Designing a minibinder against a bacterial cupin

The target is a cupin from Pseudomonadota, possibly a single domain of a larger protein. The site combines hydrophobic side chains on its beta strands with surrounding loops and a short helical stretch.

The target sequence: MTVGLPPIQRVVTGHNANGRACFVSEDVAEPQLVPTGDANFLLLWTTATVPADNNDETDGRARDVGTTLKGGSAFRIVDMLPGGESPFHRTNSIDYGIVLDGEIELELEDGRRTTVRKHGVIIQRGTNHLWRNTTDKPCRIAFILIEAPAYRHNGLPLDEAKPEQVDSRYGEEPIK

The starting minibinder, with three helices and a short tail: MLTKKEKRAYKRVRKIFIRKIKSKARFYKRLAKKKGSKDARKEAKERLKRLLKIFKNFLRNPEKSEDYEKLFFYF

A model of the two together, with the target as the first chain:
């Protein structure tokens, strides 16, 4: 952590050998800086399926996942750092985001933008998007991504896209 | 000589780096206009320099573009 936001207290419940509700872990986790310096990331939990299966004994903190988990869900904390920006992208998911601190710009297609402030909520329905922090403070966001079928436009799926497959609103001029 | 797959990856990853560099450069310019922002400007400049160093290495190793793509996180 490089910009003054606290580590994340994480409490995971479960059932003991007698079938009684208990705490299976209580830890403090620190989001980790991504190599490009745009954000600190922390995977909090995953489920292998939707509906989730609470009989799944796999540690949901430890799954090797991309942005989404096929068939399941992923729960993250993202600290978008000052001046950071994600690539444009689309995922086959419904995404719930809650801004816990700071603020973030959400950009969609055709230059459509909005600022989501602390306590603001984002519901992302498989849309091509980018996140940008234009402020001098970090923005902490909780994200839950739940796999969903691709949105269809005139019967054709708008599937998950890597950045090269996604239209950009900022142009592609070379850096001199 | 790059394969067809390697050329596609190079173009894809190069586009992402350029967009990120532009975003950080614009942010640094905004900070330069803000009074009392010396520490924030220094941090922003250091992060931009680090990104540019990674970009320079990527440009010198176009056949490894998919390895560089793994540095990007999406959300």

Every structure and binding outcome here is computed, and none is measured. Each round applies mutations to the binder's current lead and compares the variant with that lead.

Could p.Ser23Lys + p.Leu31Phe + p.Glu69Arg strengthen binding? No, predicted binding falls. Originally, the binder's first-helix Ser23 and Leu31 graze target Gly83, Glu85 and Asp136, while its third-helix Glu69 brushes target Lys162 and Pro163. The variant cannot be placed reliably, so contacts cannot explain the loss.

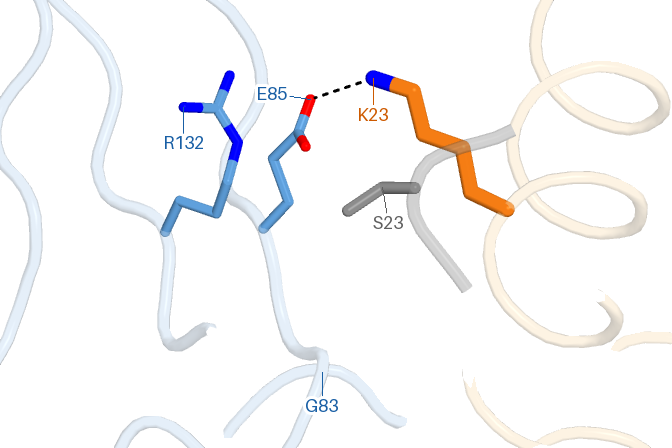
Here p.Ser23Lys appears near target Gly83, Glu85 and Arg132, with the old side chain gray, the new one orange and target residues blue. Each close-up shows one of several predicted models, with close polar atoms joined by dashes; the text follows the consensus of the predictions, so the two can differ.

If built, would p.Arg30Lys + p.Phe75Ile beat the current lead? Most likely, yes, says the prediction, and both mutations carry forward. In the first helix, Lys30 turns a glancing contact with target Thr134 into a hydrogen bond to its backbone. At the tail's tip, Ile75 gives up phenylalanine's contacts with target Val78, Met80 and the Trp131 side chain, keeps Phe41 and Phe143, and adds Leu145. Its backbone still bonds to target His89, His129 and Trp131. A branched side chain may suit this hydrophobic pocket, though either mutation could be responsible.

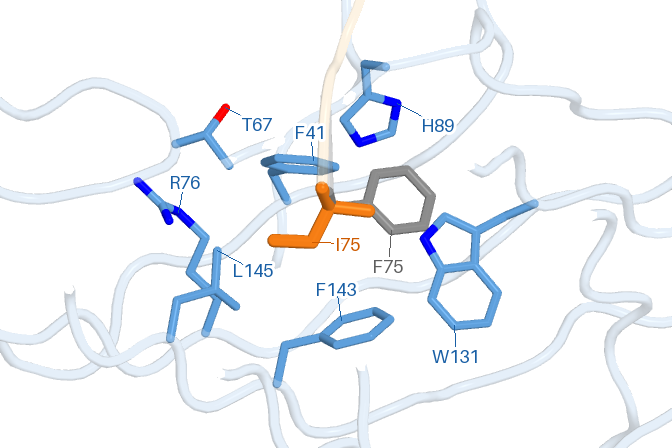
The mutation p.Phe75Ile among target Phe41, Trp131, Phe143 and Leu145.

Is the binder improved by p.Phe27Tyr + p.Glu69Arg? It appears not; modelled binding worsens sharply. In the first helix, Tyr27 keeps target Pro82 and Gly83 but loses Thr134 and Thr135, perhaps because its hydroxyl fits poorly. Arg69 trades contact with target Lys162 for a salt bridge to Glu164, but the binder shifts and its Ile16 leaves target Pro87.

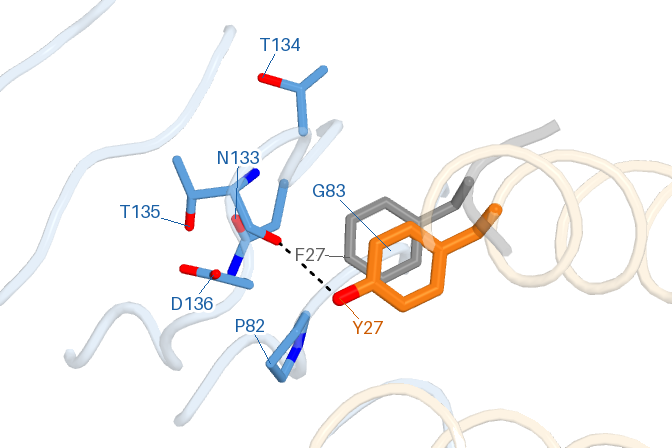
The mutation p.Phe27Tyr beside target Pro82, Gly83, Thr134 and Thr135.

Is binding stronger or weaker with p.Lys15Ile + p.Glu69Gln? Neither; it is predicted to be about equal, and the current lead stays. First-helix position 15 exchanges target Glu164 for Glu172, and Gln69 only skims target Lys162 and Pro163. Neither original charge seems essential.

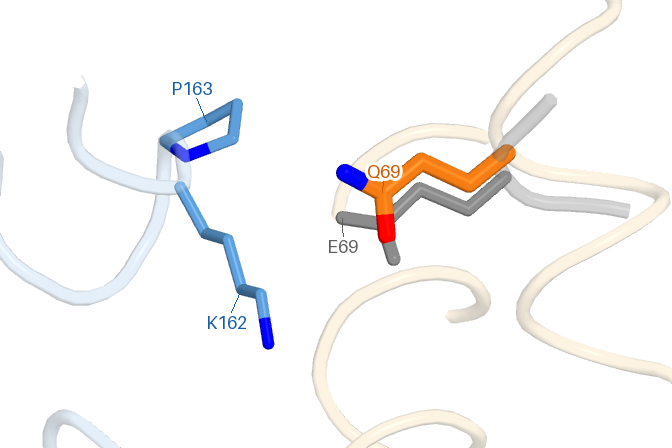
The mutation p.Glu69Gln near target Lys162 and Pro163.

What happens if we go with p.Arg19Glu + p.Glu69Lys? Computed binding is roughly unchanged, so neither is kept. Both positions lose steady contact with the target. First-helix Arg19 had a salt bridge to target Glu85 but also sat near the positive Arg132, so attraction and repulsion may have been cancelling.

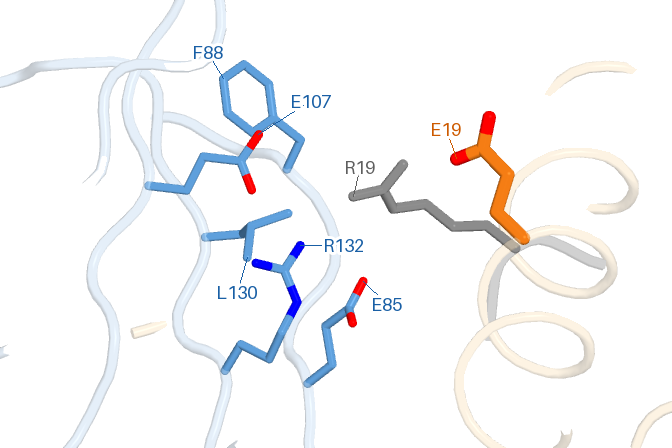
The mutation p.Arg19Glu near target Glu85 and Arg132.

Could p.Ser23Leu + p.Lys30Arg + p.Leu31Lys boost binding? No, the model expects a drop. Leu23 rests against target Glu85 but cannot hydrogen bond to it as serine did. Arg30 swaps its bond to target Thr134 for a salt bridge with Asp136, which Lys31, like the leucine before it, only grazes. The new charge pair may not repay the lost hydrogen bonds.

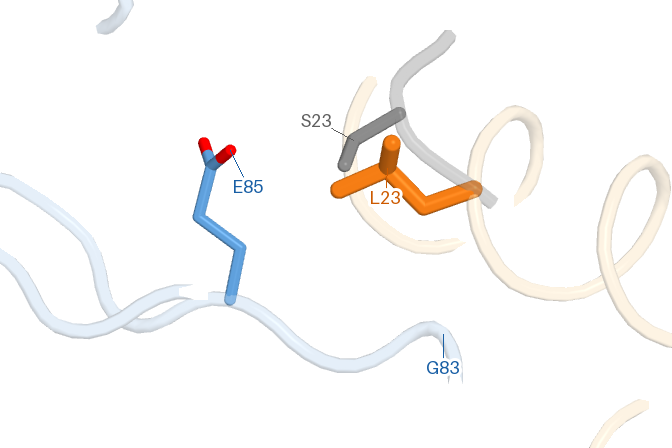
The mutation p.Ser23Leu beside target Gly83 and Glu85.

Would a p.Glu43Tyr + p.Leu71Ser + p.Phe73Val variant outdo the current lead? Most likely, yes; it is predicted to bind better and takes over. In the second helix, Glu43 had no stable contact, whereas Tyr43 lies against target Met1, Val3 and Pro82 and hydrogen bonds to the Pro82 backbone. Third-helix Ser71 keeps target Pro35 and adds a backbone bond to Tyr170. In the tail, Val73 retains only target Phe41 and Ser86 from phenylalanine's broad footprint. The tyrosine's new patch is a plausible contributor, but nothing isolates it.

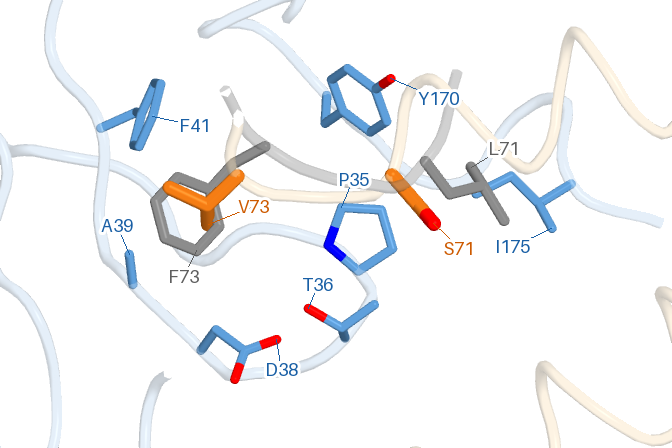
The mutations p.Phe73Val + p.Leu71Ser near target Pro35, Phe41 and Tyr170.

Does p.Arg50Ala + p.Val73Leu + p.Tyr74Phe improve the binder? It appears not; predicted binding is far worse. Second-helix Arg50 lay against target Leu33 and Pro35 and hydrogen bonded to the backbone of Val34 and Pro35. Alanine reaches none of them. In the tail, Leu73 trades target Ser86 for Val78 and Met80, and Phe74 adds Pro163, yet this extra hydrophobic contact apparently cannot compensate.

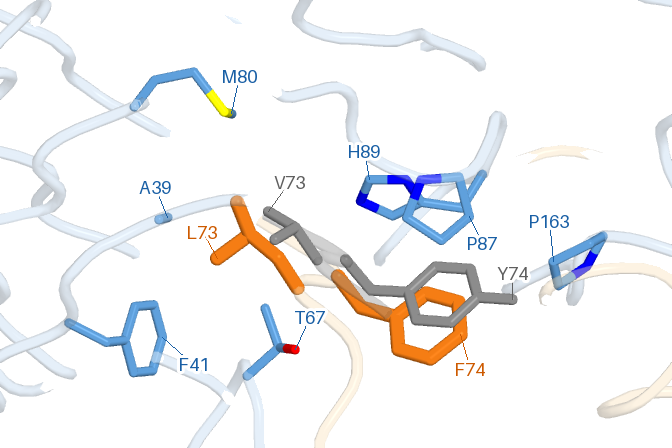
The mutations p.Val73Leu + p.Tyr74Phe near target Phe41, Met80, Pro87 and Pro163.

Stronger or weaker for p.Tyr68Phe + p.Val73His? Weaker, in the model. Without its hydroxyl, binder residue 68 loses a hydrogen bond to the backbone of target Lys176, along with contact with Ile175. His73 exchanges target Ser86 for Val34 and puts a polar ring beside Phe41, while the binder's Ile75 leaves target Leu145. Either mutation could be costly.

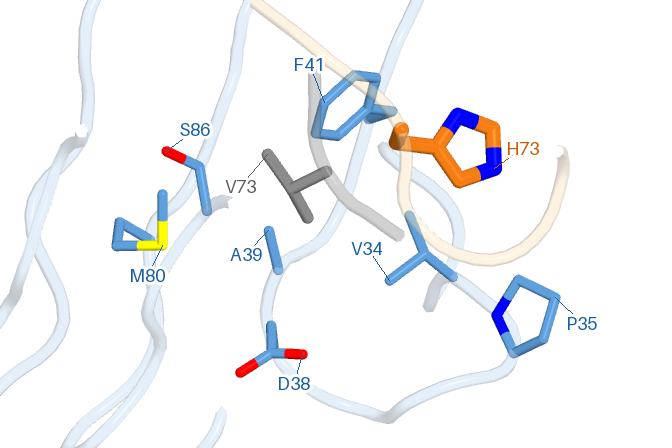
The mutation p.Val73His near target Val34, Phe41 and Ser86.

What does p.Arg47Trp + p.Arg50Glu do to binding? It is expected to weaken. In the second helix, Trp47 leaves target Leu33, spreads over Gly37, Asp38 and Pro82 through Gly84, and bonds to the Thr36 backbone. The binder shifts, however, and Glu50 loses arginine's hold, plausibly because a carboxylate cannot donate hydrogen bonds to backbone carbonyls.

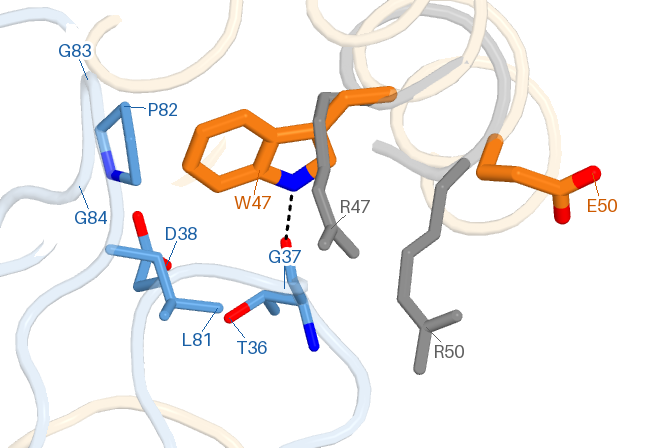
The mutations p.Arg47Trp + p.Arg50Glu near target Thr36, Gly37, Asp38 and Pro82.

Could p.Leu51Gln + p.Glu66Ile + p.Glu69Lys tighten binding? No, the prediction is much poorer, with no dependable placement of the binder. Of these binder residues, only second-helix Leu51 had a steady contact, with target Thr36. Lys69 was tolerated earlier, so suspicion leans toward the other mutations, especially the polar replacement for leucine.

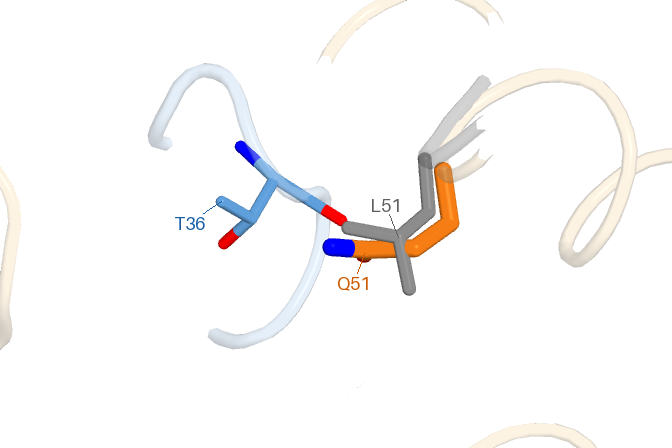
The mutation p.Leu51Gln near target Thr36, with the variant overlaid on the earlier design's pose.

Would p.Phe27Thr + p.Val73Tyr + p.Ile75Phe beat the current lead? Probably not; it falls far short in the model. Thr27 abandons target Pro82, Gly83 and Thr134 to hydrogen bond with Glu85 and Arg132. Tyr73 extends to target Val166 and Tyr170, and Phe75 regains Val78 and Met80. The binder shifts, and its Tyr43 loses the bond to target Pro82. A bulkier tail and a missing ring at position 27 may both disturb its seating.

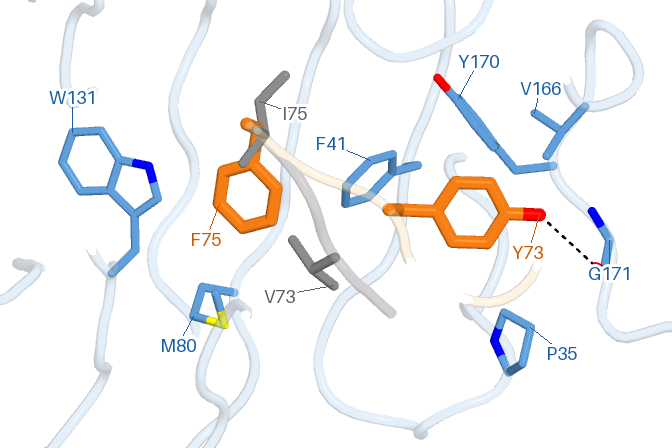
The mutations p.Ile75Phe + p.Val73Tyr among target Phe41, Met80, Trp131 and Tyr170.

Is the binder better with p.Ser23Lys + p.Arg50Ala + p.Lys64Tyr? It appears not; computed binding drops steeply. Lys23 forms a salt bridge with target Glu85 but approaches the like-charged Arg132. Tyr64, in a binder loop, gains contact with target Lys176. Ala50 again releases the target loop around Pro35, a loss shared by every replacement of Arg50 so far.

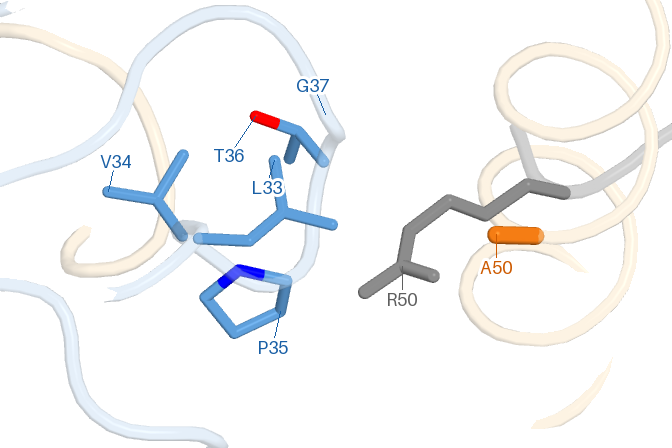
The mutation p.Arg50Ala beside target Leu33, Val34 and Pro35.

Which way does binding go with p.Arg47Phe + p.Phe72Ser + p.Ile75Asn? It is predicted to be much weaker, and no reliable complex emerges. In the current lead, Arg47 touches target Leu33 and Gly37, Phe72 spans target Thr36 and Pro87, and Ile75 occupies the pocket. Making both tail residues polar plausibly removes a hydrophobic anchor, though there are no new contacts to check.

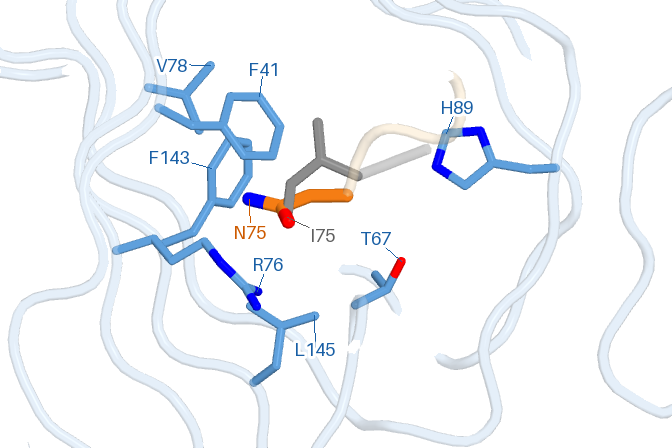
The mutation p.Ile75Asn among target Phe41, Phe143 and Leu145.

What happens with p.Ile16Leu + p.Arg47Phe + p.Asn61Ala? Modelled binding gets weaker. First-helix Leu16 adds target Pro163 to Pro87, Phe47 adds target Met1 and Leu81, and loop position 61 stays clear of the target. Yet the binder shifts, and its Lys24 and Tyr43 lose bonds to the target backbone. As with tryptophan, a ring at position 47 may gain contact at its neighbours' expense.

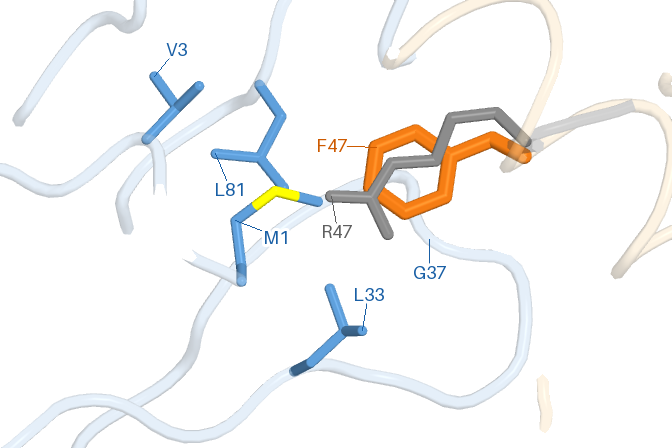
The mutation p.Arg47Phe near target Met1, Leu33, Gly37 and Leu81.

Could p.Met1Gly + p.Lys11Arg + p.Ile54Leu boost binding? Yes, the model expects a gain, and all three are kept. Binder positions 1 and 11 make no steady target contact before or after. Second-helix Leu54 keeps target Pro35 and adds Thr36, perhaps fitting that loop better, although the binder's Ile75 loses target Phe41. These modest differences do not fully explain the result.

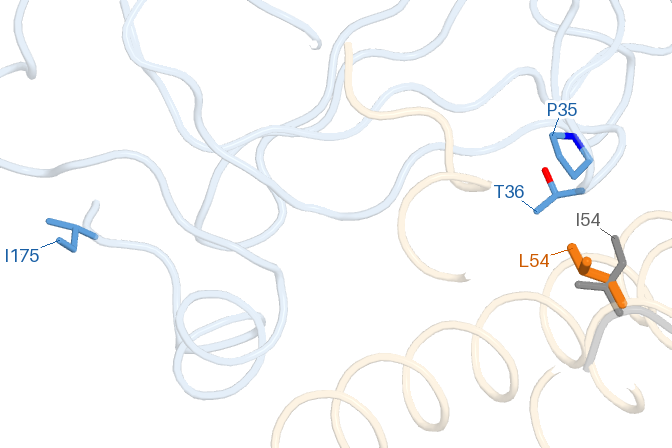
The mutation p.Ile54Leu beside target Pro35 and Thr36.

That variant is the best overall, with a confidently modelled interface and far better predicted binding than the start. It carries p.Met1Gly + p.Lys11Arg + p.Arg30Lys + p.Glu43Tyr + p.Ile54Leu + p.Leu71Ser + p.Phe73Val + p.Phe75Ile.

Its sequence: GLTKKEKRAYRRVRKIFIRKIKSKARFYKKLAKKKGSKDARKYAKERLKRLLKLFKNFLRNPEKSEDYEKSFVYI

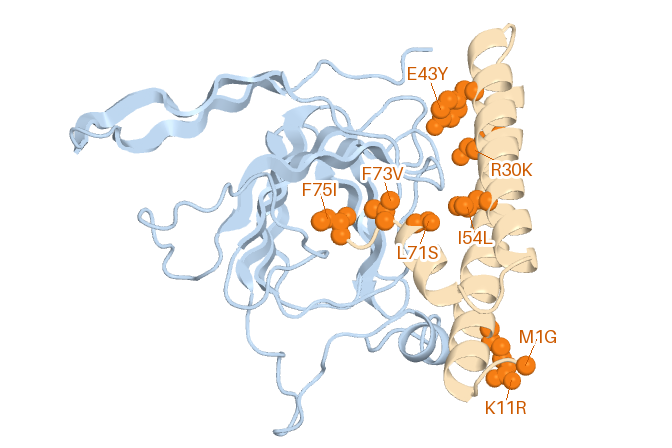
The whole final complex, with the target pale blue, the binder pale orange and side chains that differ from the start as orange spheres.

The predictions favor a binder that anchors its tail among the target's strands and grips the nearby loops. In the tail, that means aromatic Phe72 and Tyr74 against target Pro87, a compact Val73, and a branched Ile75 that meets target Phe143 and Leu145 while making backbone hydrogen bonds.

In the binder's second helix, they favor Tyr43 against target Pro82, Arg50 bonding to the backbone around target Pro35, and leucines at 51 and 54 against target Thr36. In the first helix, they favor a small polar Ser23 by target Glu85 and Phe27 over target Pro82 and Gly83, with Lys20 and Lys24 pairing with target Asp38. Positions 15, 19 and 69 look more forgiving.

The changes to avoid, each tested only alongside others, are replacing Arg50 or Phe27, enlarging residues 23 or 73, putting a ring at 47, and making the tail's hydrophobic residues polar. Extra contacts often accompany weaker predicted binding when existing hydrogen bonds are lost.